The target is the ribonuclease E inhibitor RraB from Sphingomonas: MPNQPNTPIDEARFEAEWEQDQELLAQLAANGDVATIARTVDVSFIGREQALEVLAEAAEDLGFEFGQFVPDEDAEEEGQWRLDLDIVQTIEPEAVKALTRKCLEIEATYSGVEYDGWGCMATTGAND

The starting binder is a nanobody: QVQLQESGGGLVQAGGSLRLSCAASGSISGATATGWYRQAPGKEREFVAAIYYNGHTNYADSVKGRFTISRDNAKNTVYLQMNSLKPEDTAVYYCAVLFPSHRGKDYWGQGTQVTVSS

This is the structural model for those sequences.
């Protein structure tokens, strides 16, 4: 993918994020989630407003839909904002690893942007 | 920290209607999604409906066309309008709220019983 985020990421950081991802996956499974069902997954990035505006403009080219862009009222730093982006996918382990790598590549590519994790509503098999 | 309380459950005859409410103790205007799940005795908890920040809704196939989810951010409340109820809808209904990402641990209510008699 030309001009997509392909900056090498810190593998130790990836492993730390993957550990947190596994805890979330376990929580979702305990609540009845079926990982093979596609659902809306949100990803969050934090940083200064201007830095996140650059990412927000690129979001569709990166494969995301815009979610929300608000001041991060829980931040320890003044002037911190949060950008939430959406993608429809499964949460099978390889899909989550790919998403986490992609988000860390975005963090490494966009100056002033920090990846802050992903989430989704528990998606059960009731749609069958 | 948000606490959720469901209400509006009860006993209703098949074909009837109920409206469930989920009152939040704090603001839900920043939530990524809010939704409803249900659990019948001896069964796994299952998804019913969700409404996302951008207004998109999603429904389980078994309730499409009969149930409508909505929210009122000014009242910190999420609603589930349930029409054309069937005995198969009998369950404890739980409200859930998802906040963004690493702070996005699901918050769950304690549940409200819905019983549909034939």
């Amino acid at each position: 993918m030309p001009n997509q985020p392909n900056t090498p990421i810190d593998e130790a950081r990836f492993e730390a994020e993957w550990e947190q991802d596994q805890e979330l996956l376990a929580q979702l499974a305990a609540n009845g989630d079926v990982a093979t069902i596609a659902r809306t997954v949100d990803v969050s990035f934090i940083g200064r407003e201007q830095a996140l505006e650059v990412l927000a403009e690129a979001a569709e080219d990166l494969g995301f839909e815009f979610g929300q862009f608000v001041p991060d009222e829980d931040a320890e730093e003044e002037g911190q904002w949060r950008l939430d982006l959406d993608i429809v996918q499964t949460i099978e382990p390889e899909a989550v690893k790919a998403l986490t790598r992609k988000c860390l590549e975005i963090e490494a590519t966009y100056s002033g942007v920090e990846y802050d994790g992903w989430g989704c509503m528990a998606t059960t098999g009731a749609n069958d | 920290q948000v606490q959720l309380q469901e209400s509006g459950g009860g006993l209703v005859q098949a074909g009837g209607s109920l409206r469930l409410s989920c009152a939040a103790s704090g603001s839900i205007s920043g939530a990524t999604a809010t939704g409803w799940y249900r659990q019948a005795p001896g069964k796994e908890r299952e998804f019913v409906a969700a409404i996302y920040y951008n207004g998109h809704t999603n429904y389980a196939d078994s309730v499409k066309g009969r149930f409508t989810i909505s929210r009122d951010n000014a009242k910190n409340t999420v609603y589930l309008q349930m029409n054309s109820l069937k005995p198969e809808d009998t369950a404890v209904y739980y409200c859930a709220v998802l906040f963004p990402s690493h702070r996005g641990k699901d918050y769950w209510g304690q549940g409200t019983q819905v019983t549909v008699s034939s």

The site spans target strands rich in acidic residues, including D42, D84, D86 and D116, and the loop from C120 to D128. The nanobody's A33, Y37 and L98 gather around target M121, while its F47 hydrogen-bonds to target T124. Numbering is sequential along each chain, with no antibody scheme.

All structures and binding outcomes here are computed, not measured. Each trial mutates the current lead, the best nanobody so far.

## Trial 1: T32I+S101N

T32 in CDR1 rests against target D42, and S101 in CDR3 against target G117. Is T32I+S101N expected to bind more tightly than the starting design?

Prediction: No, far less tightly. No reliable complex emerges, so contacts cannot explain the loss. Both side chains grow, which may crowd the target's strands.

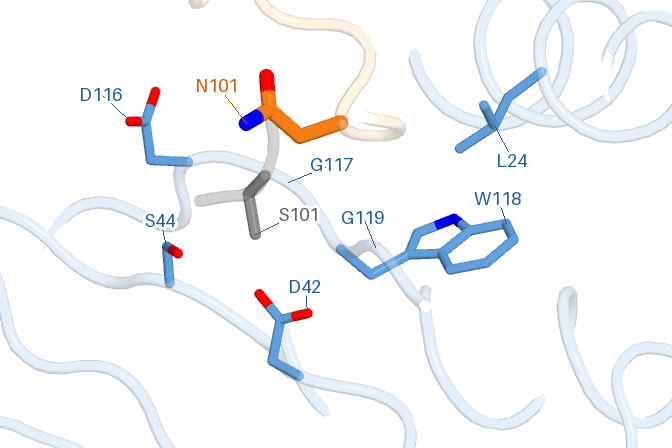
S101N is shown near target D42, S44 and G117, with the old side chain gray, the new one orange and target residues blue. These views use one predicted model apiece and draw its polar contacts as dashes; the text counts only contacts that most of the models share.

## Trial 2: N54Y+S101G

N54 in CDR2 grazes target E65 and D86, while S101 meets target G117. Would N54Y+S101G likely compromise the binder's hold?

Prediction: Unlikely; the hold would probably tighten greatly. Y54 finds no stable partner, G101 skims target D42, S44, D116 and G117, and binder R103 loses its salt bridge to target D116. Glycine may let CDR3 settle closer, though neither mutation is tested alone. Both carry forward.

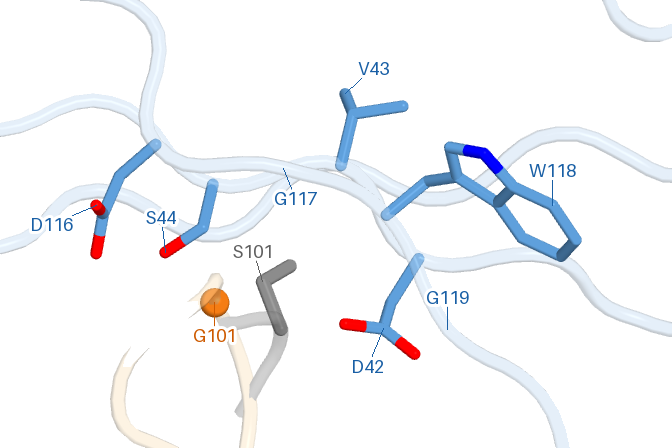
S101G is shown beside target D42, S44, D116 and G117.

## Trial 3: T32L+G35P

In CDR1, T32 lies against target D42 and G35 brushes target M121. Is T32L+G35P predicted to help, hurt or be neutral?

Prediction: It hurts badly. The variant cannot be placed with confidence. Leucine may fit poorly beside an aspartate, or proline may distort the binder's backbone.

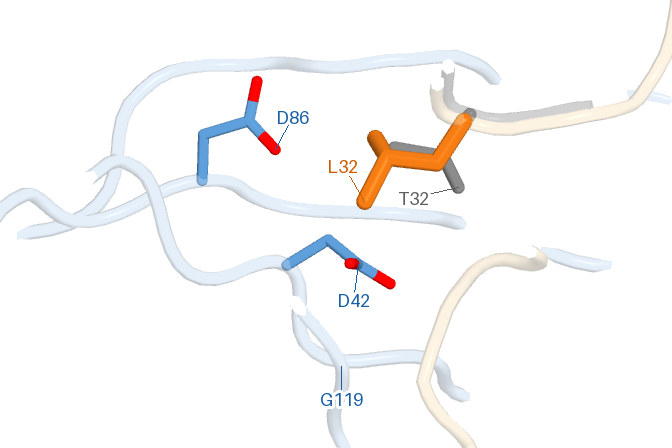
T32L is overlaid on the earlier pose, near target D42, D86 and G119.

## Trial 4: Y59T+G101W+H102V

Y59 in CDR2 grazes target A126 and D128, and G101 skims the strands. H102 in CDR3 hydrogen-bonds to target E17 and Q20 and pairs backbones with target D116. Does Y59T+G101W+H102V send predicted binding up, down or flat?

Prediction: Sharply down. No dependable pose results. Tryptophan plausibly lacks room where glycine sits, and valine cannot replace histidine's side-chain hydrogen bonds.

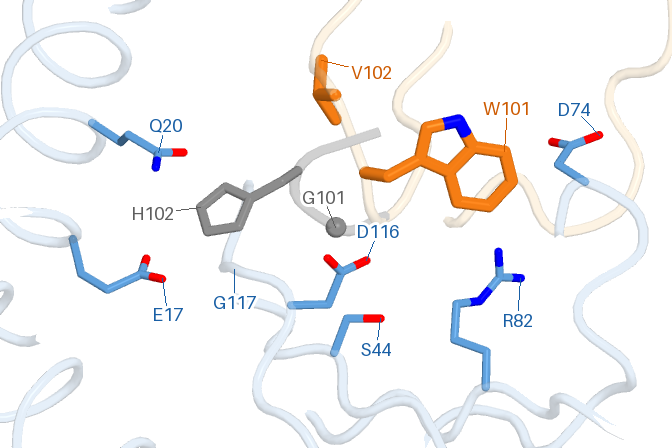
G101W+H102V is overlaid on the earlier pose, near target E17, Q20, S44 and D116.

## Trial 5: Y53R+H102R

Y53 in CDR2 lies on target G67 and Q68 and hydrogen-bonds to target D86. H102 engages target E17, Q20 and D116. Should Y53R+H102R leave modelled binding intact?

Prediction: No, it impairs binding. R53 forms a salt bridge with target D86, and R102 with target E17 and D116. However, R53 leaves target Q68, R102 approaches the positive target R13, and binder P100 loses target R82. These costs may outweigh the new charge pairs.

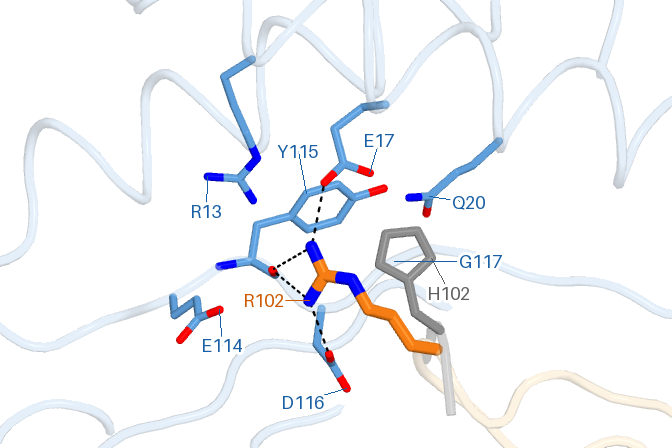
H102R is shown among target R13, E17, Y115 and D116.

## Trial 6: S29G+G30L

In CDR1, S29 just reaches target Q68, which hydrogen-bonds to the backbone of binder G30. Is S29G+G30L expected to bind more tightly than the current lead?

Prediction: No, far less tightly. Its placement is uncertain. Added flexibility at 29 or bulk at 30 might disturb the loop's approach to target Q68.

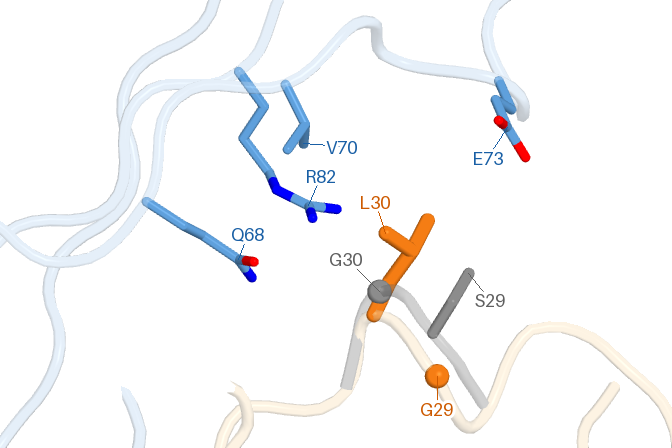
S29G+G30L is overlaid on the earlier pose, near target Q68, V70, E73 and R82.

## Trial 7: H102Y+D106P

H102 bonds to target E17, Q20 and D116, while D106, later in CDR3, brushes target Q27 and L28. Would H102Y+D106P likely compromise the hold?

Prediction: Yes, likely severely. There is no trustworthy complex to inspect, but tyrosine may not fit histidine's niche, and proline could bend CDR3 out of shape.

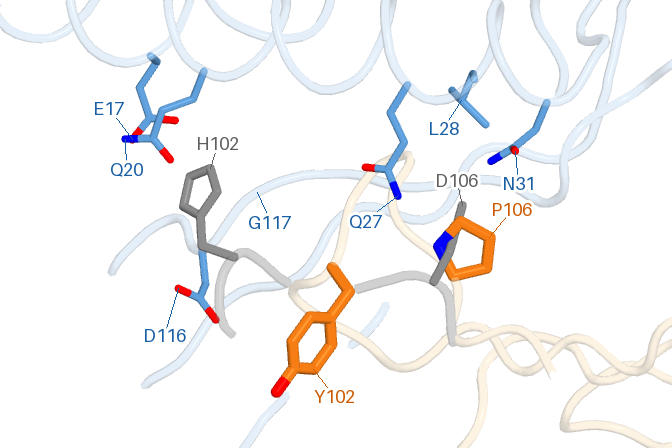
H102Y+D106P is overlaid on the earlier pose, near target E17, Q20, Q27 and L28.

## Trial 8: Y52I+Y54V+D106Y

In CDR2, Y52 grazes target M121 and Y54 has no stable partner. D106 lightly meets target Q27 and L28. Is Y52I+Y54V+D106Y predicted to help, hurt or be neutral?

Prediction: It hurts. Y106 nestles against target L24, L28 and M121 and hydrogen-bonds to the backbone of target C120. Yet I52 and V54 make no lasting contact, and binder P100 loses target D84. The contacts do not clearly explain the net loss.

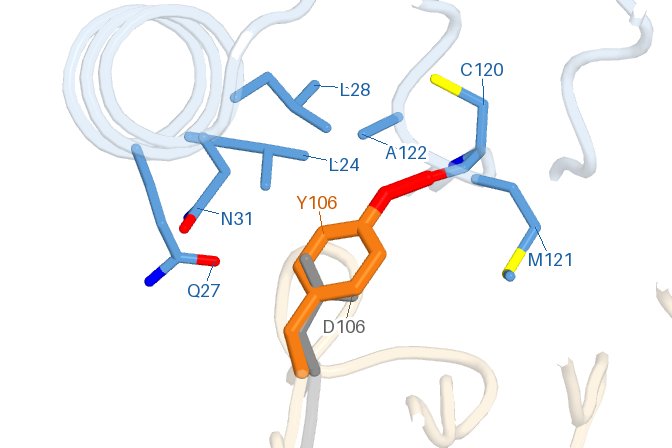
D106Y is shown with target L24, L28, C120 and M121.

## Trial 9: L98M+P100R

In CDR3, L98 presses against target C120 and M121, and P100 against target R82 and D84. Does L98M+P100R send predicted binding up, down or flat?

Prediction: Far down. No convincing pose is found. Losing proline may loosen the loop, arginine could repel target R82, and methionine may fit less snugly than leucine.

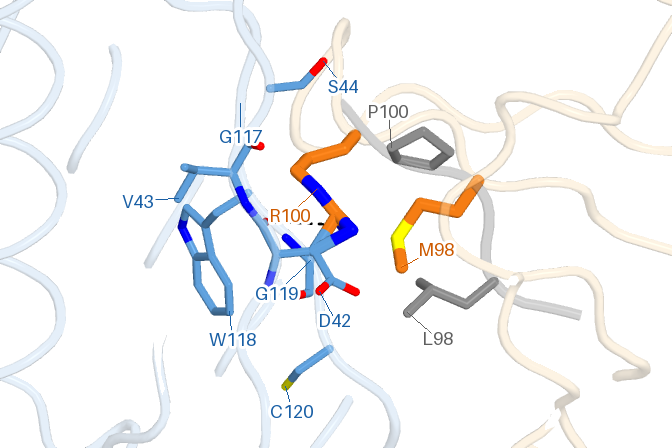
L98M+P100R is shown near target D42, S44, W118 and C120.

## Trial 10: G30S+H56R

G30 hydrogen-bonds through its backbone to target Q68, while H56 in CDR2 has no steady partner. Should G30S+H56R leave modelled binding intact?

Prediction: Yes, and it improves it. S30 only brushes target Q68 and D74, and R56 has no lasting contact, but binder D61 gains a hydrogen bond to target N127. The cause is unclear, though extra positive charge may suit this acidic target. Both mutations join the current lead.

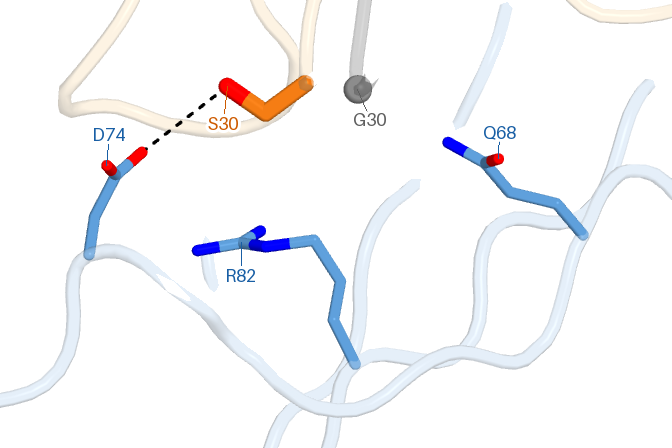
G30S is shown near target Q68, D74 and R82.

## Trial 11: T32D+Y53N

T32 now grazes target D42, and Y53 covers target G67 and Q68. Is T32D+Y53N expected to bind more tightly than the current lead?

Prediction: No, far less tightly. D32 sits close to target D42 and D84, which probably repel it. N53 hydrogen-bonds to target Q68 but gives up target G67, so losing the aromatic ring may also matter.

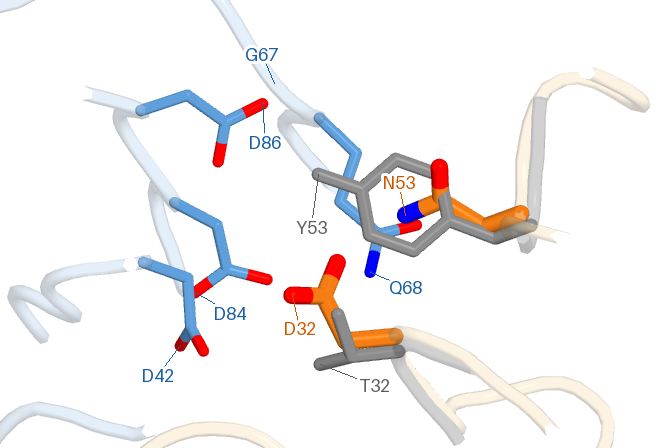
T32D+Y53N is shown with target D42, G67, Q68 and D84.

## Trial 12: Y54R+R103I

Y54 still lacks a stable contact, whereas R103 in CDR3 forms a salt bridge with target D74. Would Y54R+R103I likely compromise the hold?

Prediction: Yes, likely by a wide margin. The pose becomes unreliable. Isoleucine cannot keep the salt bridge, a possible cost, but the arginine at 54 could also be responsible.

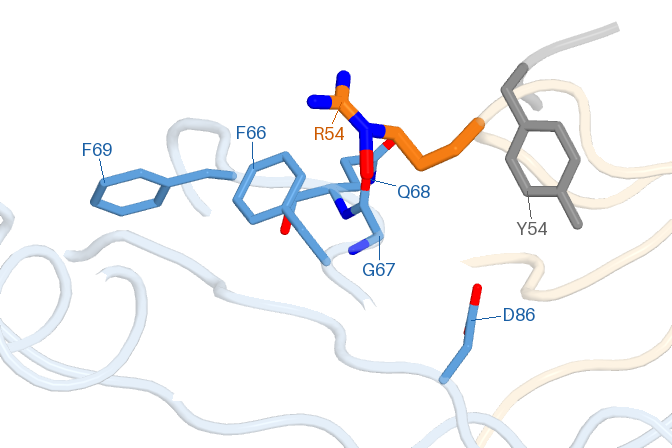
Y54R is shown near target F66, G67, Q68 and D86.

## Trial 13: Y54K+A96I

Y54 has no settled partner, and A96, at the base of CDR3, just reaches target M121. Is Y54K+A96I predicted to help, hurt or be neutral?

Prediction: It hurts greatly. K54 hydrogen-bonds to the backbone of target F66, and I96 leans on target M121. Elsewhere, binder R56 gains a salt bridge to target D128, while binder R103 loses its bridge to target D74. Bulk at 96 might shift the interface, but the contacts leave so large a loss unexplained.

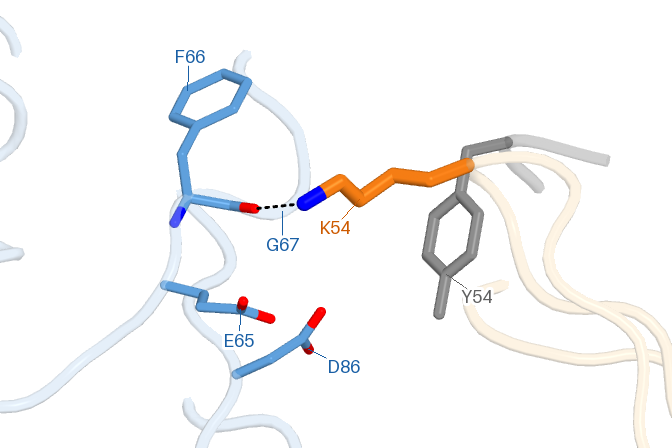
Y54K is shown beside target E65, F66, G67 and D86.

## Trial 14: T34S+D106T

T34 in CDR1 brushes target M121, and D106 skims target Q27, L28, C120 and A122. Does T34S+D106T send predicted binding up, down or flat?

Prediction: Up. S34 and T106 only graze target M121 and C120, respectively. Binder G104 gains a backbone hydrogen bond with target W118, although hydrogen bonds to target E17 and N127 disappear. Removing a negative charge may help CDR3 settle against this acidic protein. Both mutations are kept.

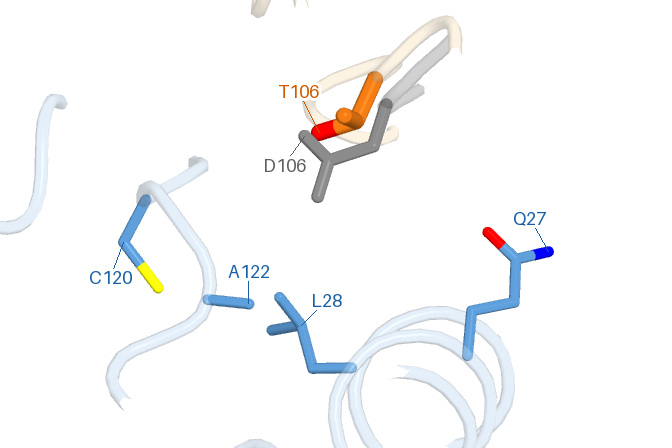
D106T is shown near target Q27, L28, C120 and A122.

## Trial 15: T32S+H102R

T32 rests on target D42, and H102 now holds only its backbone pairing with target D116. Should T32S+H102R leave modelled binding intact?

Prediction: Yes, essentially untouched. S32 meets target D42 more lightly, and R102 keeps the backbone bond, which may explain why the swap is tolerated. The current lead stays.

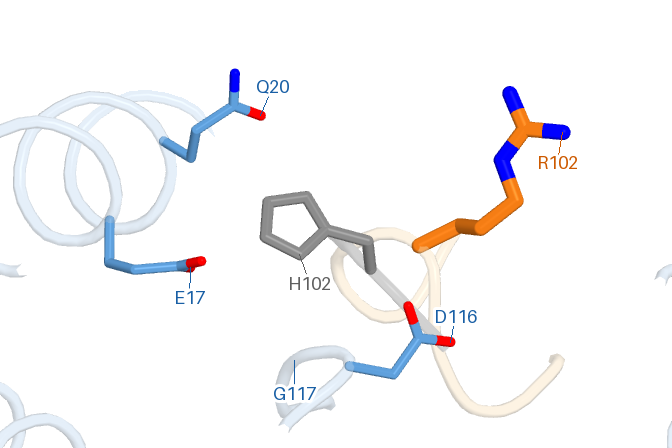
H102R is shown near target E17, Q20, D116 and G117.

## Trial 16: T32S+N58D+H102R

T32 and H102 again meet target D42 and D116, while N58 in CDR2 has no steady partner. Is T32S+N58D+H102R expected to bind more tightly than the current lead?

Prediction: No, about as tightly. S32 hydrogen-bonds to target D42, R102 adds a salt bridge to target D74, and D58 stays unengaged. These polar contacts may merely repay the cost of displacing water. Nothing carries forward.

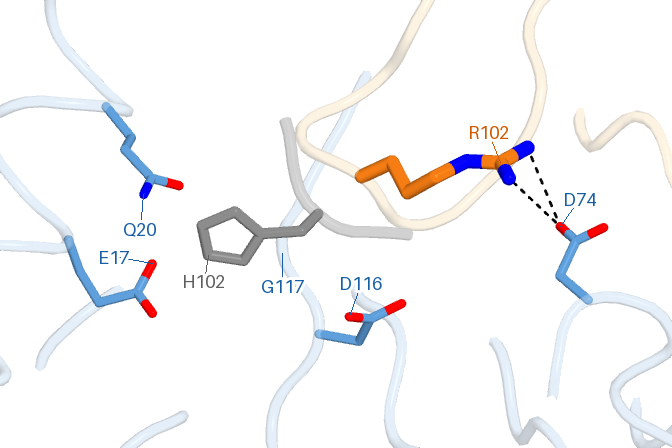
H102R is shown with target E17, Q20, D74 and D116.

## Trial 17: Y54N+N58R+H102R

Y54 now grazes target G67 and D86, N58 is unengaged, and H102 pairs backbones with target D116. Would Y54N+N58R+H102R likely compromise the hold?

Prediction: Unlikely; the hold would probably tighten. R58 lies against target D128, R102 adds a salt bridge to target D116, and N54 has no stable contact. Since earlier variants with H102R bring no gain, the benefit plausibly involves position 58, position 54 or the combination. All three mutations are kept.

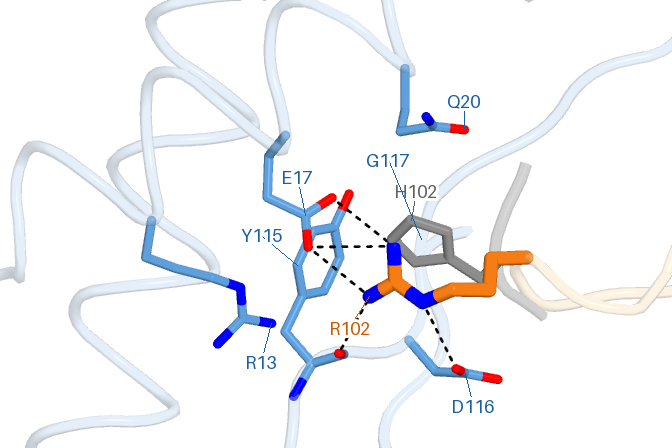
H102R is shown among target R13, E17, Y115 and D116.

## What the target favors

The best design overall comes from trial 17: QVQLQESGGGLVQAGGSLRLSCAASGSISSATASGWYRQAPGKEREFVAAIYYNGRTRYADSVKGRFTISRDNAKNTVYLQMNSLKPEDTAVYYCAVLFPGRRGKTYWGQGTQVTVSS

It carries G30S+T34S+H56R+N58R+S101G+H102R+D106T, with position 54 back to asparagine. Its interface is confidently modelled, and its predicted binding is far better than that of the starting design.

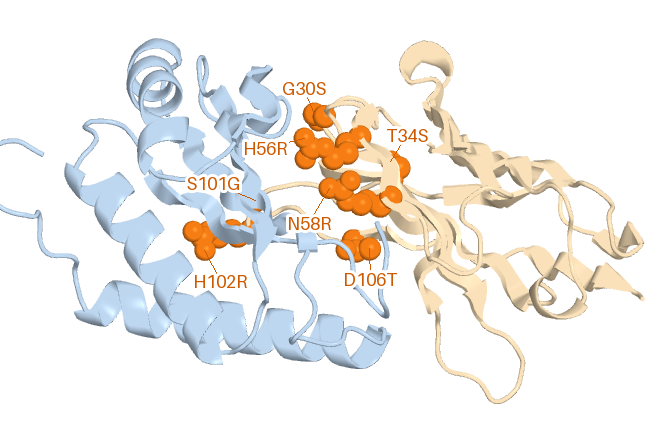
The final complex shows the target in pale blue, the binder in pale orange and side chains that differ from the start as orange spheres.

The predictions favor a nonpolar cradle of binder A33, Y37 and L98 around target M121, an aromatic Y53 over target G67 and Q68, and P100 against target R82 and D84. Backbone hydrogen bonds tie binder positions 30, 47, 59 and 102 to target Q68, T124, D128 and D116, respectively.

Close to the strands, they favor small residues: glycine at binder 101 and threonine or serine at 32. Around these, the best design sets R56, R58 and R102 against target E65, D128 and D116, and has small neutral side chains at 34 and 106.

The predictions argue against acidic or larger nonpolar residues at binder 32, bulk at 30, 96 or 101, proline at 35 or 106, positive charge at 54, and replacing Y53 or P100. Each warning rests on combined mutations, so individual blame remains an inference.